User: The target is a STAS domain-containing protein from Nocardia, possibly one domain of it, and the binder is a nanobody.

Target: MNEPRSAILRVERRSQGSAVIVVVDGEVDLASAPLLKTGLAQARQEDPDVLVVDLTAVGFFGSAGLSLLAEASELDQRNSLRVVATGGPLRAIQLAAMDQILQVFVTVEAALGFSE

Starting design: QVQLQESGGGLVQPGGSLRLSCAASGTIDDDTIMGWYRQAPGKERELVASIILRDFTYYAESVEGRFTISRDNVKNTLYLQMNSLKPEDTAMYYCRDIMGDSWGQGTQVTVSS

Here is the predicted structure of the unmutated complex.
């Protein structure tokens, strides 16, 4: 059983209607990024109308994480990718000005288009 | 400690072009987020352009369509091609490893009629 450093990152995939939500919990760095990459690839294989990357439970989010979001955006021909970020991940996205390119939200409900 | 050194600045007439270079002392790769910033006298330093991966780029609205950021990971060098230069582009230009928080010394660009 090959387990990456699962103690620092957990990636879960959930379906909601035609949307897939990738829930990320922990820290995303060079060592843990392969877990997130796999989770994103699996989610994309479901061909969802909306693909949400939920980073609200992520503490550290470094350049390896930002690179994965950029790769996901480049693969996203249907403009289905939505990123939910607060705290550290949001600040990292903003420092790189990726919030000017990515669809960034602060709640999953907003990313799915639901009214409060 | 990554060291960055800019070059290619100078005096140019409006409508002219310059190409800035930023040499890095260490290896930069596709995951390194690099950027060009500028600071005019009395103003805050502002992000002009950034790049991650080979060509995932951002440009400030004031320079979009006129400036092109690029990188050569073999040479460990970041570039800024600046075309159709305007007097308001006059500033000290800095290159930055954004997540590593490393800055170069800057290179002056002056666009004067």
């Amino acid at each position: 059983m090959n387990e990456p450093r699962s103690a620092i990152l957990r990636v879960e995939r959930r379906s909601q209607g035609s949307a897939v939500i990738v829930v990320v919990d922990g820290e995303v760095d060079l060592a843990s990024a392969p877990l997130l990459k796999t989770g994103l690839a699996q989610a994309r294989q479901e061909d969802p109308d909306v693909l949400v990357v939920d980073l609200t439970a992520v503490g550290f989010f470094g350049s390896a994480g930002l690179s994965l979001l950029a790769e996901a955006s480049e693969l996203d021909q249907r403009n289905s990718l939505r990123v939910v970020a607060t705290g550290g991940p949001l600040r990292a996205i903003q420092l790189a000005a990726m919030d000017q390119i990515l669809q960034v939200f602060v709640t999953v409900e907003a990313a799915l288009g639901f009214s409060e | 400690q990554v060291q960055l050194q800019e070059s290619g600045g100078g005096l140019v007439q409006p409508g002219g072009s310059l190409r800035l270079s930023c040499a890095a002392s260490g290896t930069i790769d596709d995951d390194t987020i690099m950027g060009w910033y500028r600071q005019a006298p009395g103003k805050e330093r502002e992000l002009v352009a950034s790049i991650i991966l080979r060509d995932f780029t951002y440009y400030a609205e004031s320079v979009e369509g006129r400036f092109t950021i690029s990188r050569d990971n073999v040479k460990n060098t970041l570039y800024l091609q600046m075309n159709s230069l305007k007097p308001e582009d006059t500033a000290m230009y800095y290159c930055r490893d954004i997540m590593g928080d490393s800055w170069g010394q800057g290179t002056q660009v002056t666009v004067s009629s």

How does the nanobody sit?

Model: It lies against a mostly helical surface. Numbering is sequential along each chain, not by an antibody scheme. All structures and changes in binding here are computed, not measured.

In the binder's CDR1, D31 hydrogen-bonds to target S67, and I33 touches L66 and A96. In CDR2, binder I52, L53 and F56 cover the helix around target A70, while S50 and Y58 meet the stretch around A97. In CDR3, binder I98 rests on target L95, and M99 on L66 and A92.

User: Round 1 makes L53G and D55S. Binder L53 touches target S67, A70 and E71, while D55 sits near the like charge of E74. What happens?

Model: Predicted affinity is lower, and no reliable pose emerges. Losing the leucine side chain may cost more than removing the repulsion gains.

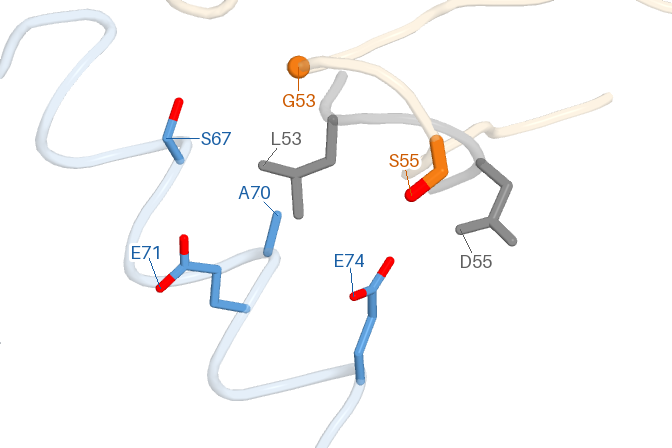
L53G and D55S beside target S67, A70, E71 and E74, with old side chains gray, new ones orange and target residues blue. Only one of the repeated predictions is pictured each time, with dashes for its possible hydrogen bonds; the text goes by what most predictions agree on, which may be fewer bonds.

User: Round 2 puts L53Y at that same helix contact and adds D29T, at a CDR1 position with no consistent partner. How does it fare?

Model: The pair is computed to be strongly unfavorable. The placement is uncertain, so the contacts offer no explanation.

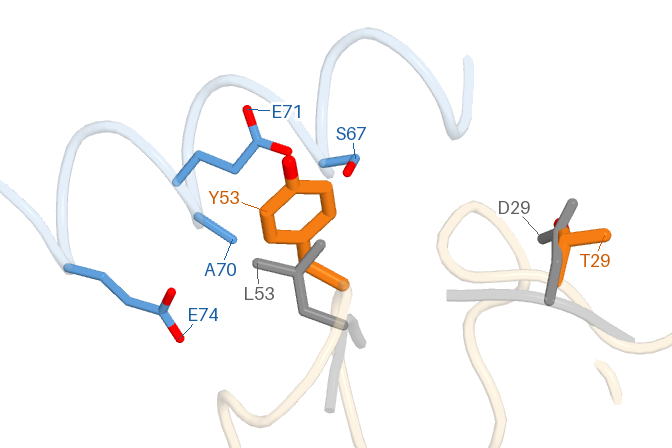
L53Y and D29T, overlaid on the earlier pose, with target S67, A70, E71 and E74.

User: Round 3 combines D29T and L53Y with I33A, shortening the side chain that touches target L66 and A96. And then?

Model: Predicted affinity is far below the starting design's, with no dependable pose. Trimming position 33 does not rescue the other two edits.

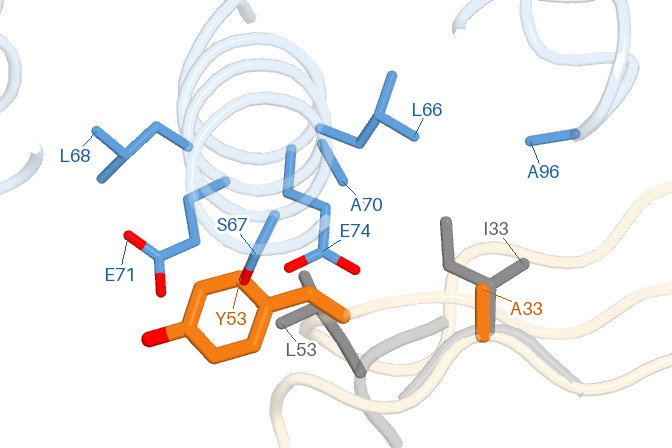
L53Y and I33A, overlaid on the earlier pose, with target L66, S67, E71 and A96.

User: Round 4 tries L53R on the helix and Y58S, where the tyrosine lies against target A97 and Q100. What is predicted?

Model: Affinity is essentially unchanged in the prediction, so the starting design remains the current lead. Binder R53 keeps leucine's contacts, hydrogen-bonds to target S67 and forms a salt bridge with E74. Binder S58 bonds to the backbone of target A97 but loses Q100. Gains and losses may cancel.

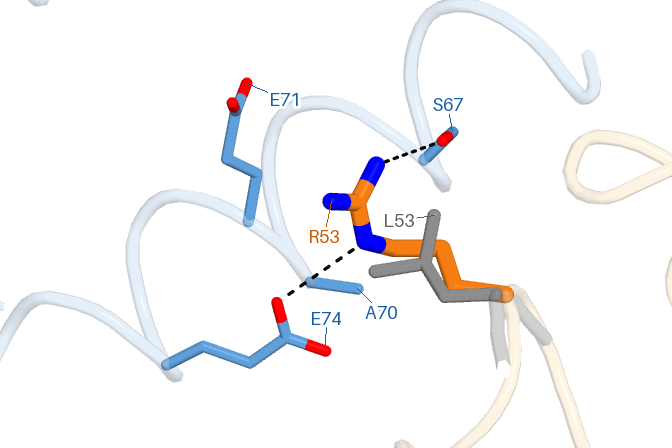
L53R with target S67, A70, E71 and E74.

User: Round 5 joins I33A and L53Y to I52V. Binder I52 rests on target L66 and S67. What follows?

Model: The combination is computed to be unfavorable. Without a trustworthy pose, the cause stays unclear.

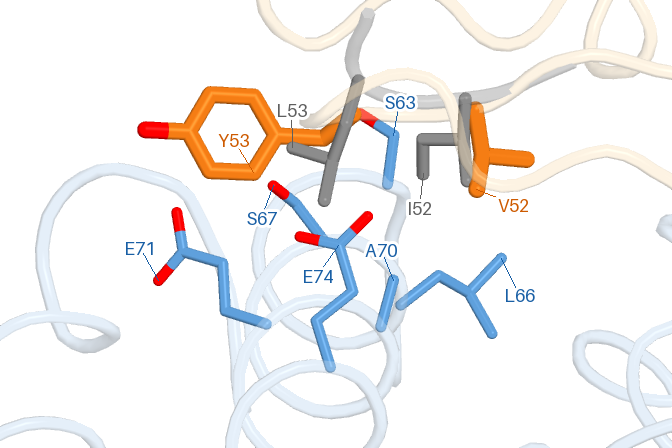
L53Y and I52V, overlaid on the earlier pose, with target L66, S67, A70 and E71.

User: Round 6 makes D31Q and F56V. Binder D31 bonds to target S67, and F56 spans A70, S73, E74, M98 and I101. The result?

Model: Predicted affinity is much lower, and the pose is unresolved. Valine probably cannot cover what the ring does, though D31Q may contribute.

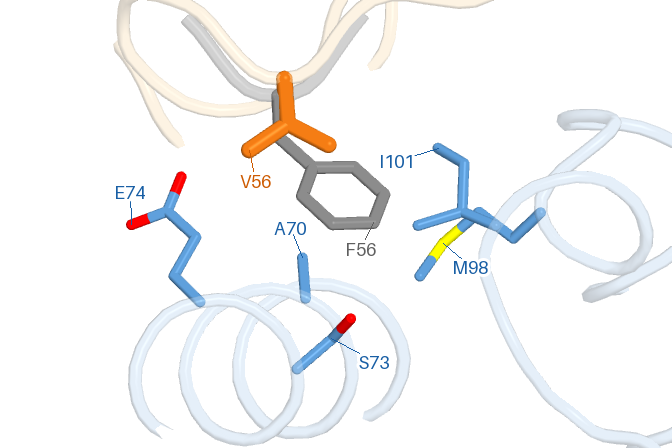
F56V with target A70, S73, E74, M98 and I101.

User: Round 7 brings S50Y and Y58Q. Binder S50 hydrogen-bonds to the backbone of target A96, near where Y58 meets A97 and Q100. How does that go?

Model: It is computed to be highly unfavorable, with no clear placement. Tyrosine may be too bulky for serine's close approach to the backbone.

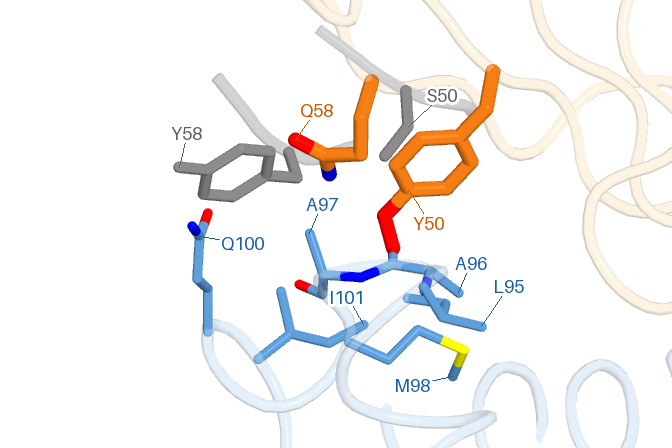
S50Y and Y58Q with target A96, A97 and Q100.

User: Round 8 pairs I52V with L53T, changing two neighbors that together touch target L66, S67, A70 and E71. What comes of it?

Model: Predicted affinity is much higher, and this becomes the current lead. Binder V52 now touches target A70 and M98, and T53 hydrogen-bonds to E74. Binder F56 gains target L102 and leaves E74, while I33 loses A96. The smaller side chains may let CDR2 settle closer to the hydrophobic patch, though neither edit is tested alone.

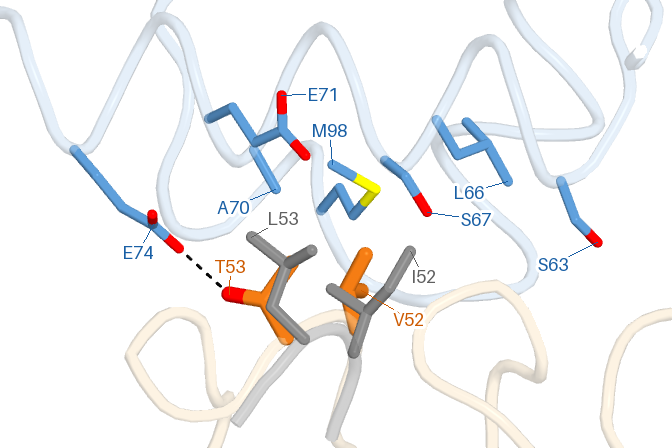
I52V and L53T with target L66, A70, E74 and M98.

User: Round 9 adds D29T, D31H and D55S. In the current lead, D29 has no stable partner, D31 bonds to target S63 and S67, and D55 lies against E74. What happens?

Model: The trio is computed to be favorable and is carried forward. Binder H31 keeps the bond to target S67, T29 still has no regular contact, and S55 hydrogen-bonds to E74. Exchanging repulsion for a hydrogen bond plausibly helps, although D55S does not improve the design alongside L53G.

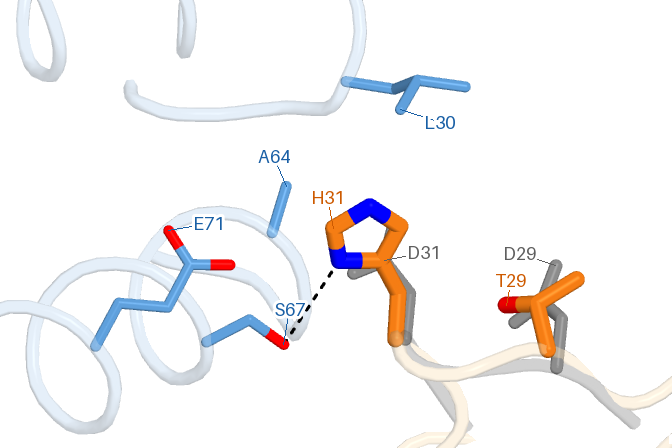
D31H and D29T with target A64, S67 and E71.

User: Round 10 makes S55Y and F56V. Binder S55 bonds to target E74, and F56 covers A70, S73, M98, I101 and L102. How does it compare?

Model: Predicted affinity is far lower. Binder Y55 merely rests on target E74, V56 reaches only A70 and E74, and M99 loses S63. Giving up both the hydrogen bond and the ring's hydrophobic contacts likely explains the drop.

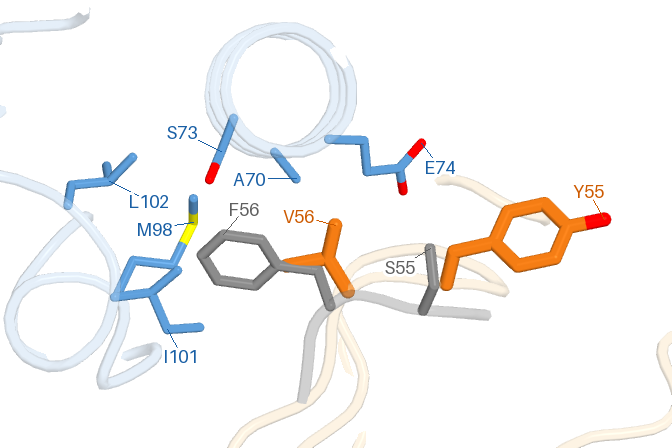
F56V and S55Y with target A70, E74, M98, I101 and L102.

User: Round 11 applies I33A and T53Y. Binder I33 now touches target S63 and L66, and T53 bonds to E74. The outcome?

Model: Predicted affinity is higher, giving a new current lead. Binder A33 only grazes target L66, which V52 now contacts, and Y53 lies on S67 and E71. Positions 33, 52 and 53 match round 5, so the opposite outcome suggests a dependence on the round 9 edits.

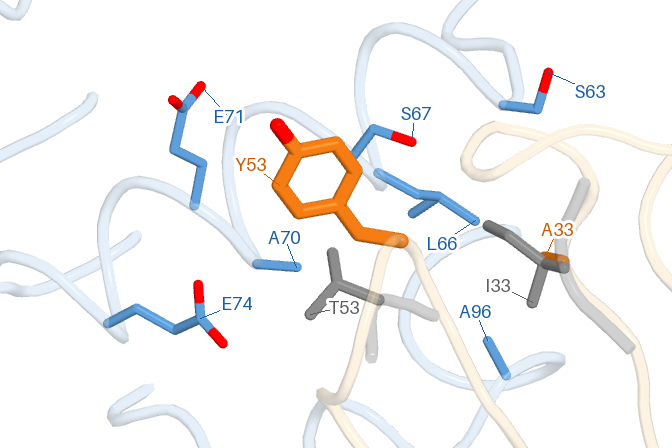
T53Y and I33A with target L66, S67, E71 and E74.

User: Round 12 tries S50D and Y58E, at the binder's bond to target A96 and its contact with A97 and Q100. What then?

Model: These edits are computed to be very unfavorable, and no firm pose results. Carboxylates may be costly to bury here, and aspartate cannot donate a hydrogen bond as serine can.

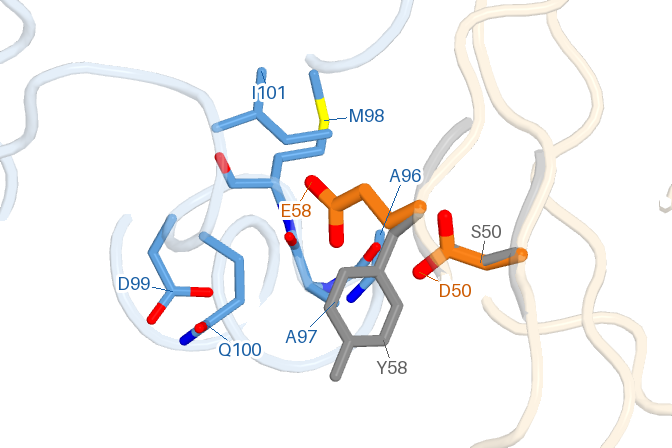
Y58E and S50D, overlaid on the earlier pose, with target A96, A97, D99 and Q100.

User: Round 13 restores two starting residues with V52I and Y53L. Binder V52 touches target L66, A70 and M98, and Y53 touches S67 and E71. How does it fare?

Model: Predicted affinity falls far below the current lead's, and the placement is unreliable. As in round 8, the original pair seems to fit this helix less well.

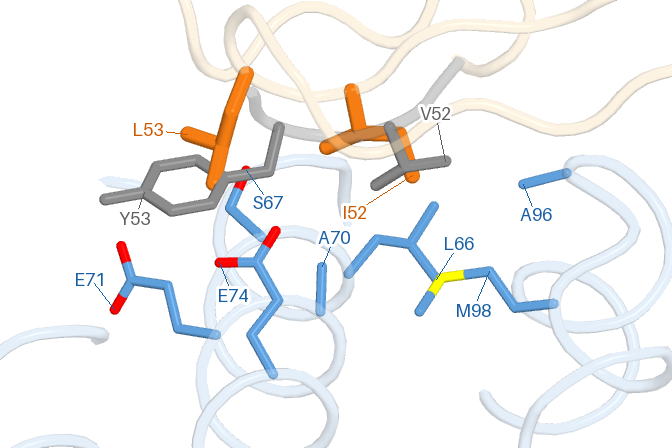
V52I and Y53L with target L66, S67, A70, E71 and M98.

User: Round 14 makes F56P, in the patch around target M98, and I98N, where the binder's isoleucine meets target L95 and A96. And?

Model: The pair is computed to be strongly unfavorable, without a credible pose. Both edits probably sacrifice hydrophobic contact, and proline may also distort the loop.

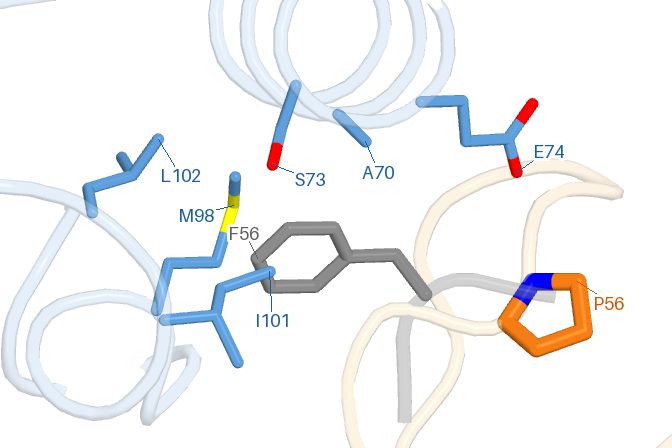
F56P with target A70, M98, I101 and L102.

User: Round 15 uses Y53D and Y58D, replacing rings that rest on target S67 and E71, and on A97 and Q100. What is predicted?

Model: Much lower predicted affinity, with an uncertain pose. Beyond the lost rings, binder D53 would likely be repelled by target E71 and E74.

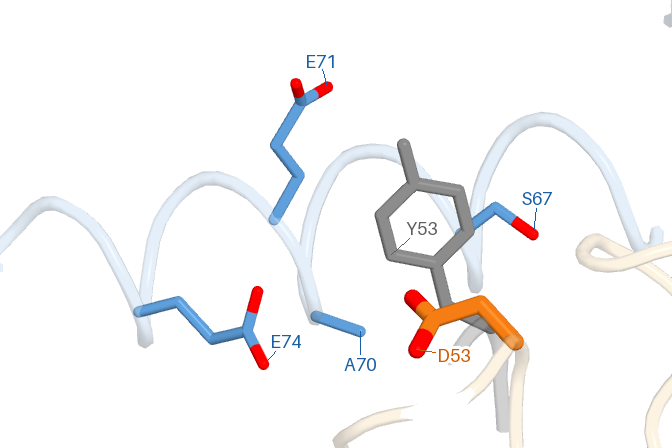
Y53D, overlaid on the earlier pose, with target S67, E71 and E74.

User: Round 16 combines S55P, at the bond to target E74, with F56I in the hydrophobic patch. What follows?

Model: This is computed to be highly unfavorable, and no pose is convincing. Proline lacks serine's hydroxyl, and isoleucine, though hydrophobic, may lack the ring's reach.

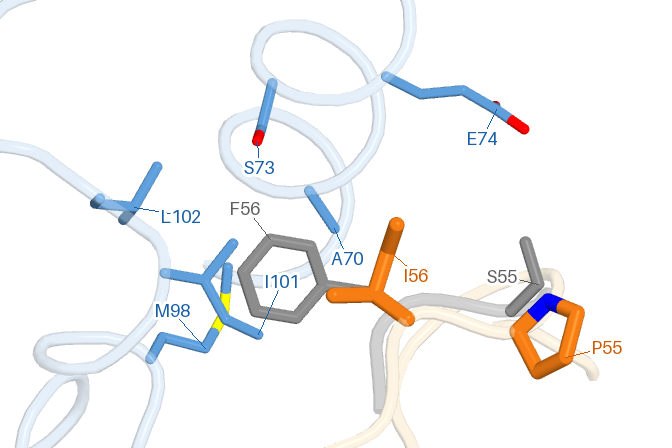
F56I and S55P with target A70, E74, M98 and I101.

User: Round 17 places F56R in that patch and adds M99Q. Binder M99 touches target S63, L66 and A92. The result?

Model: Predicted affinity is sharply lower, with the placement in doubt. Charged and polar replacements probably suit these largely nonpolar spots poorly.

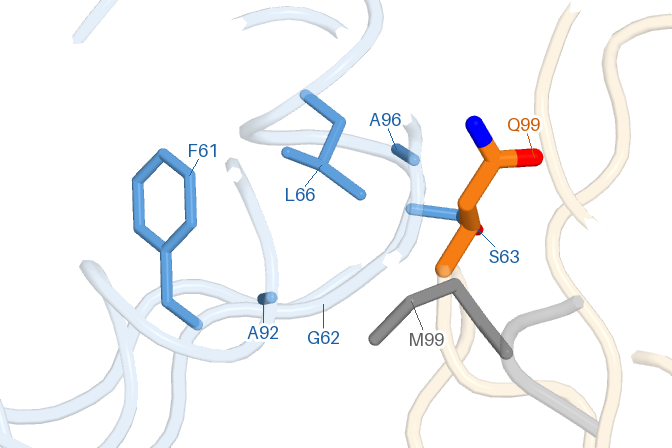
M99Q with target F61, S63, L66 and A92.

User: Round 18 makes D30P, V52W and I98W. Binder D30 only brushes target S67, V52 sits among L66, A70 and M98, and I98 meets L95 and A96. How does it go?

Model: The set is computed to be very unfavorable and yields no settled pose. Tryptophans may overcrowd the interface, though the proline could also matter.

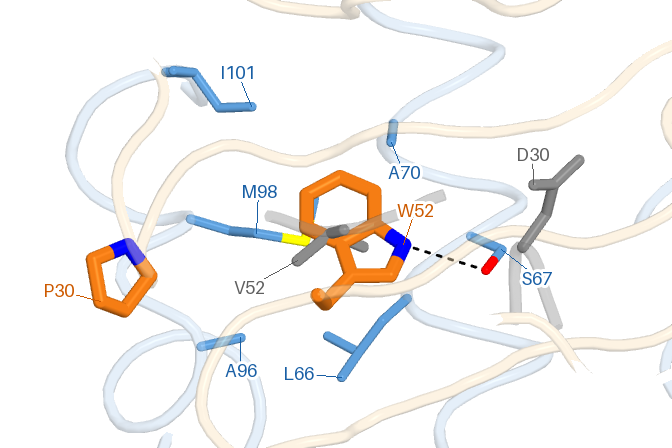
V52W and D30P with target L66, S67, A70 and M98.

User: Round 19 pairs D30E, at that light contact with target S67, with F56K in the patch around M98. What happens?

Model: Predicted affinity is far lower, and the pose is unreliable. A lysine charge among hydrophobic residues is the likelier cause.

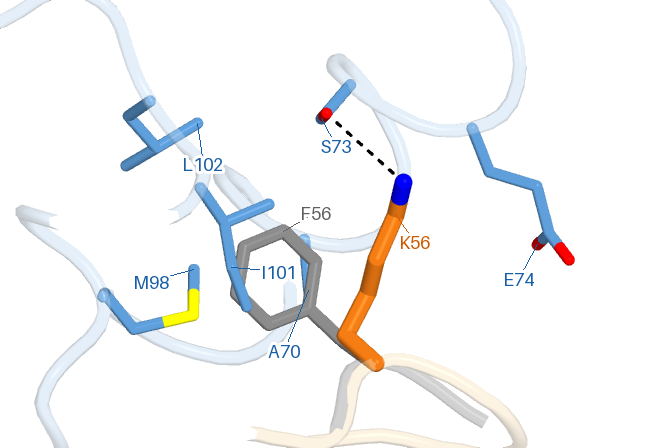
F56K with target A70, M98, I101 and L102.

User: Which design is best overall?

Model: The round 11 design, carrying D29T, D31H, I33A, I52V, L53Y and D55S. Its predicted affinity is far higher than the starting design's, and its interface is modelled with confidence.

Final design: QVQLQESGGGLVQPGGSLRLSCAASGTITDHTAMGWYRQAPGKERELVASIVYRSFTYYAESVEGRFTISRDNVKNTLYLQMNSLKPEDTAMYYCRDIMGDSWGQGTQVTVSS

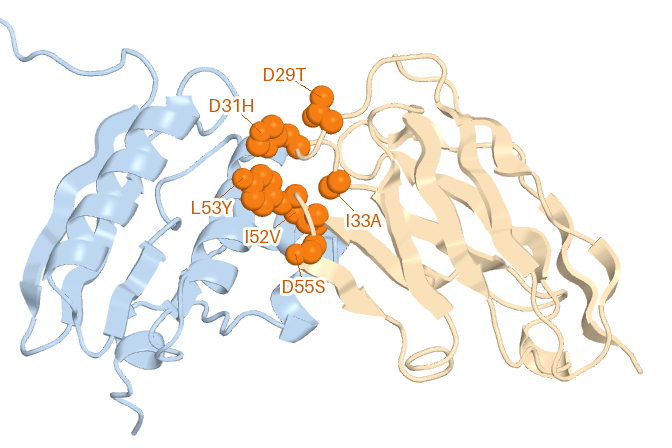
The whole final complex, with the target pale blue, the binder pale orange and side chains that differ from the start as orange spheres.

User: What does this target want from a binder?

Model: The predictions favor hydrophobic coverage with neutral polar groups around it, though edits come in groups, so individual roles are inferred. Binder F56 appears central, spanning target A70, M98, I101 and L102, and every variant replacing it has much lower predicted affinity. Compact V52 fits beside it, while binder I98 and M99 cover target L95, A96, L66 and A92.

Small hydroxyl side chains suit binder 50 and 55, bonding to the backbone of target A96 and to E74. Binder H31 bonds to target S67, and Y58 covers A97 and Q100. Binder 53 depends on its surroundings: tyrosine is favored with A33 and V52 once T29, H31 and S55 are present.

The predictions argue against acidic residues facing target E71, E74 or the stretch around A97, bulk at binder 50 and 52, prolines in CDR2, and polar or charged replacements at binder 56, 98 and 99.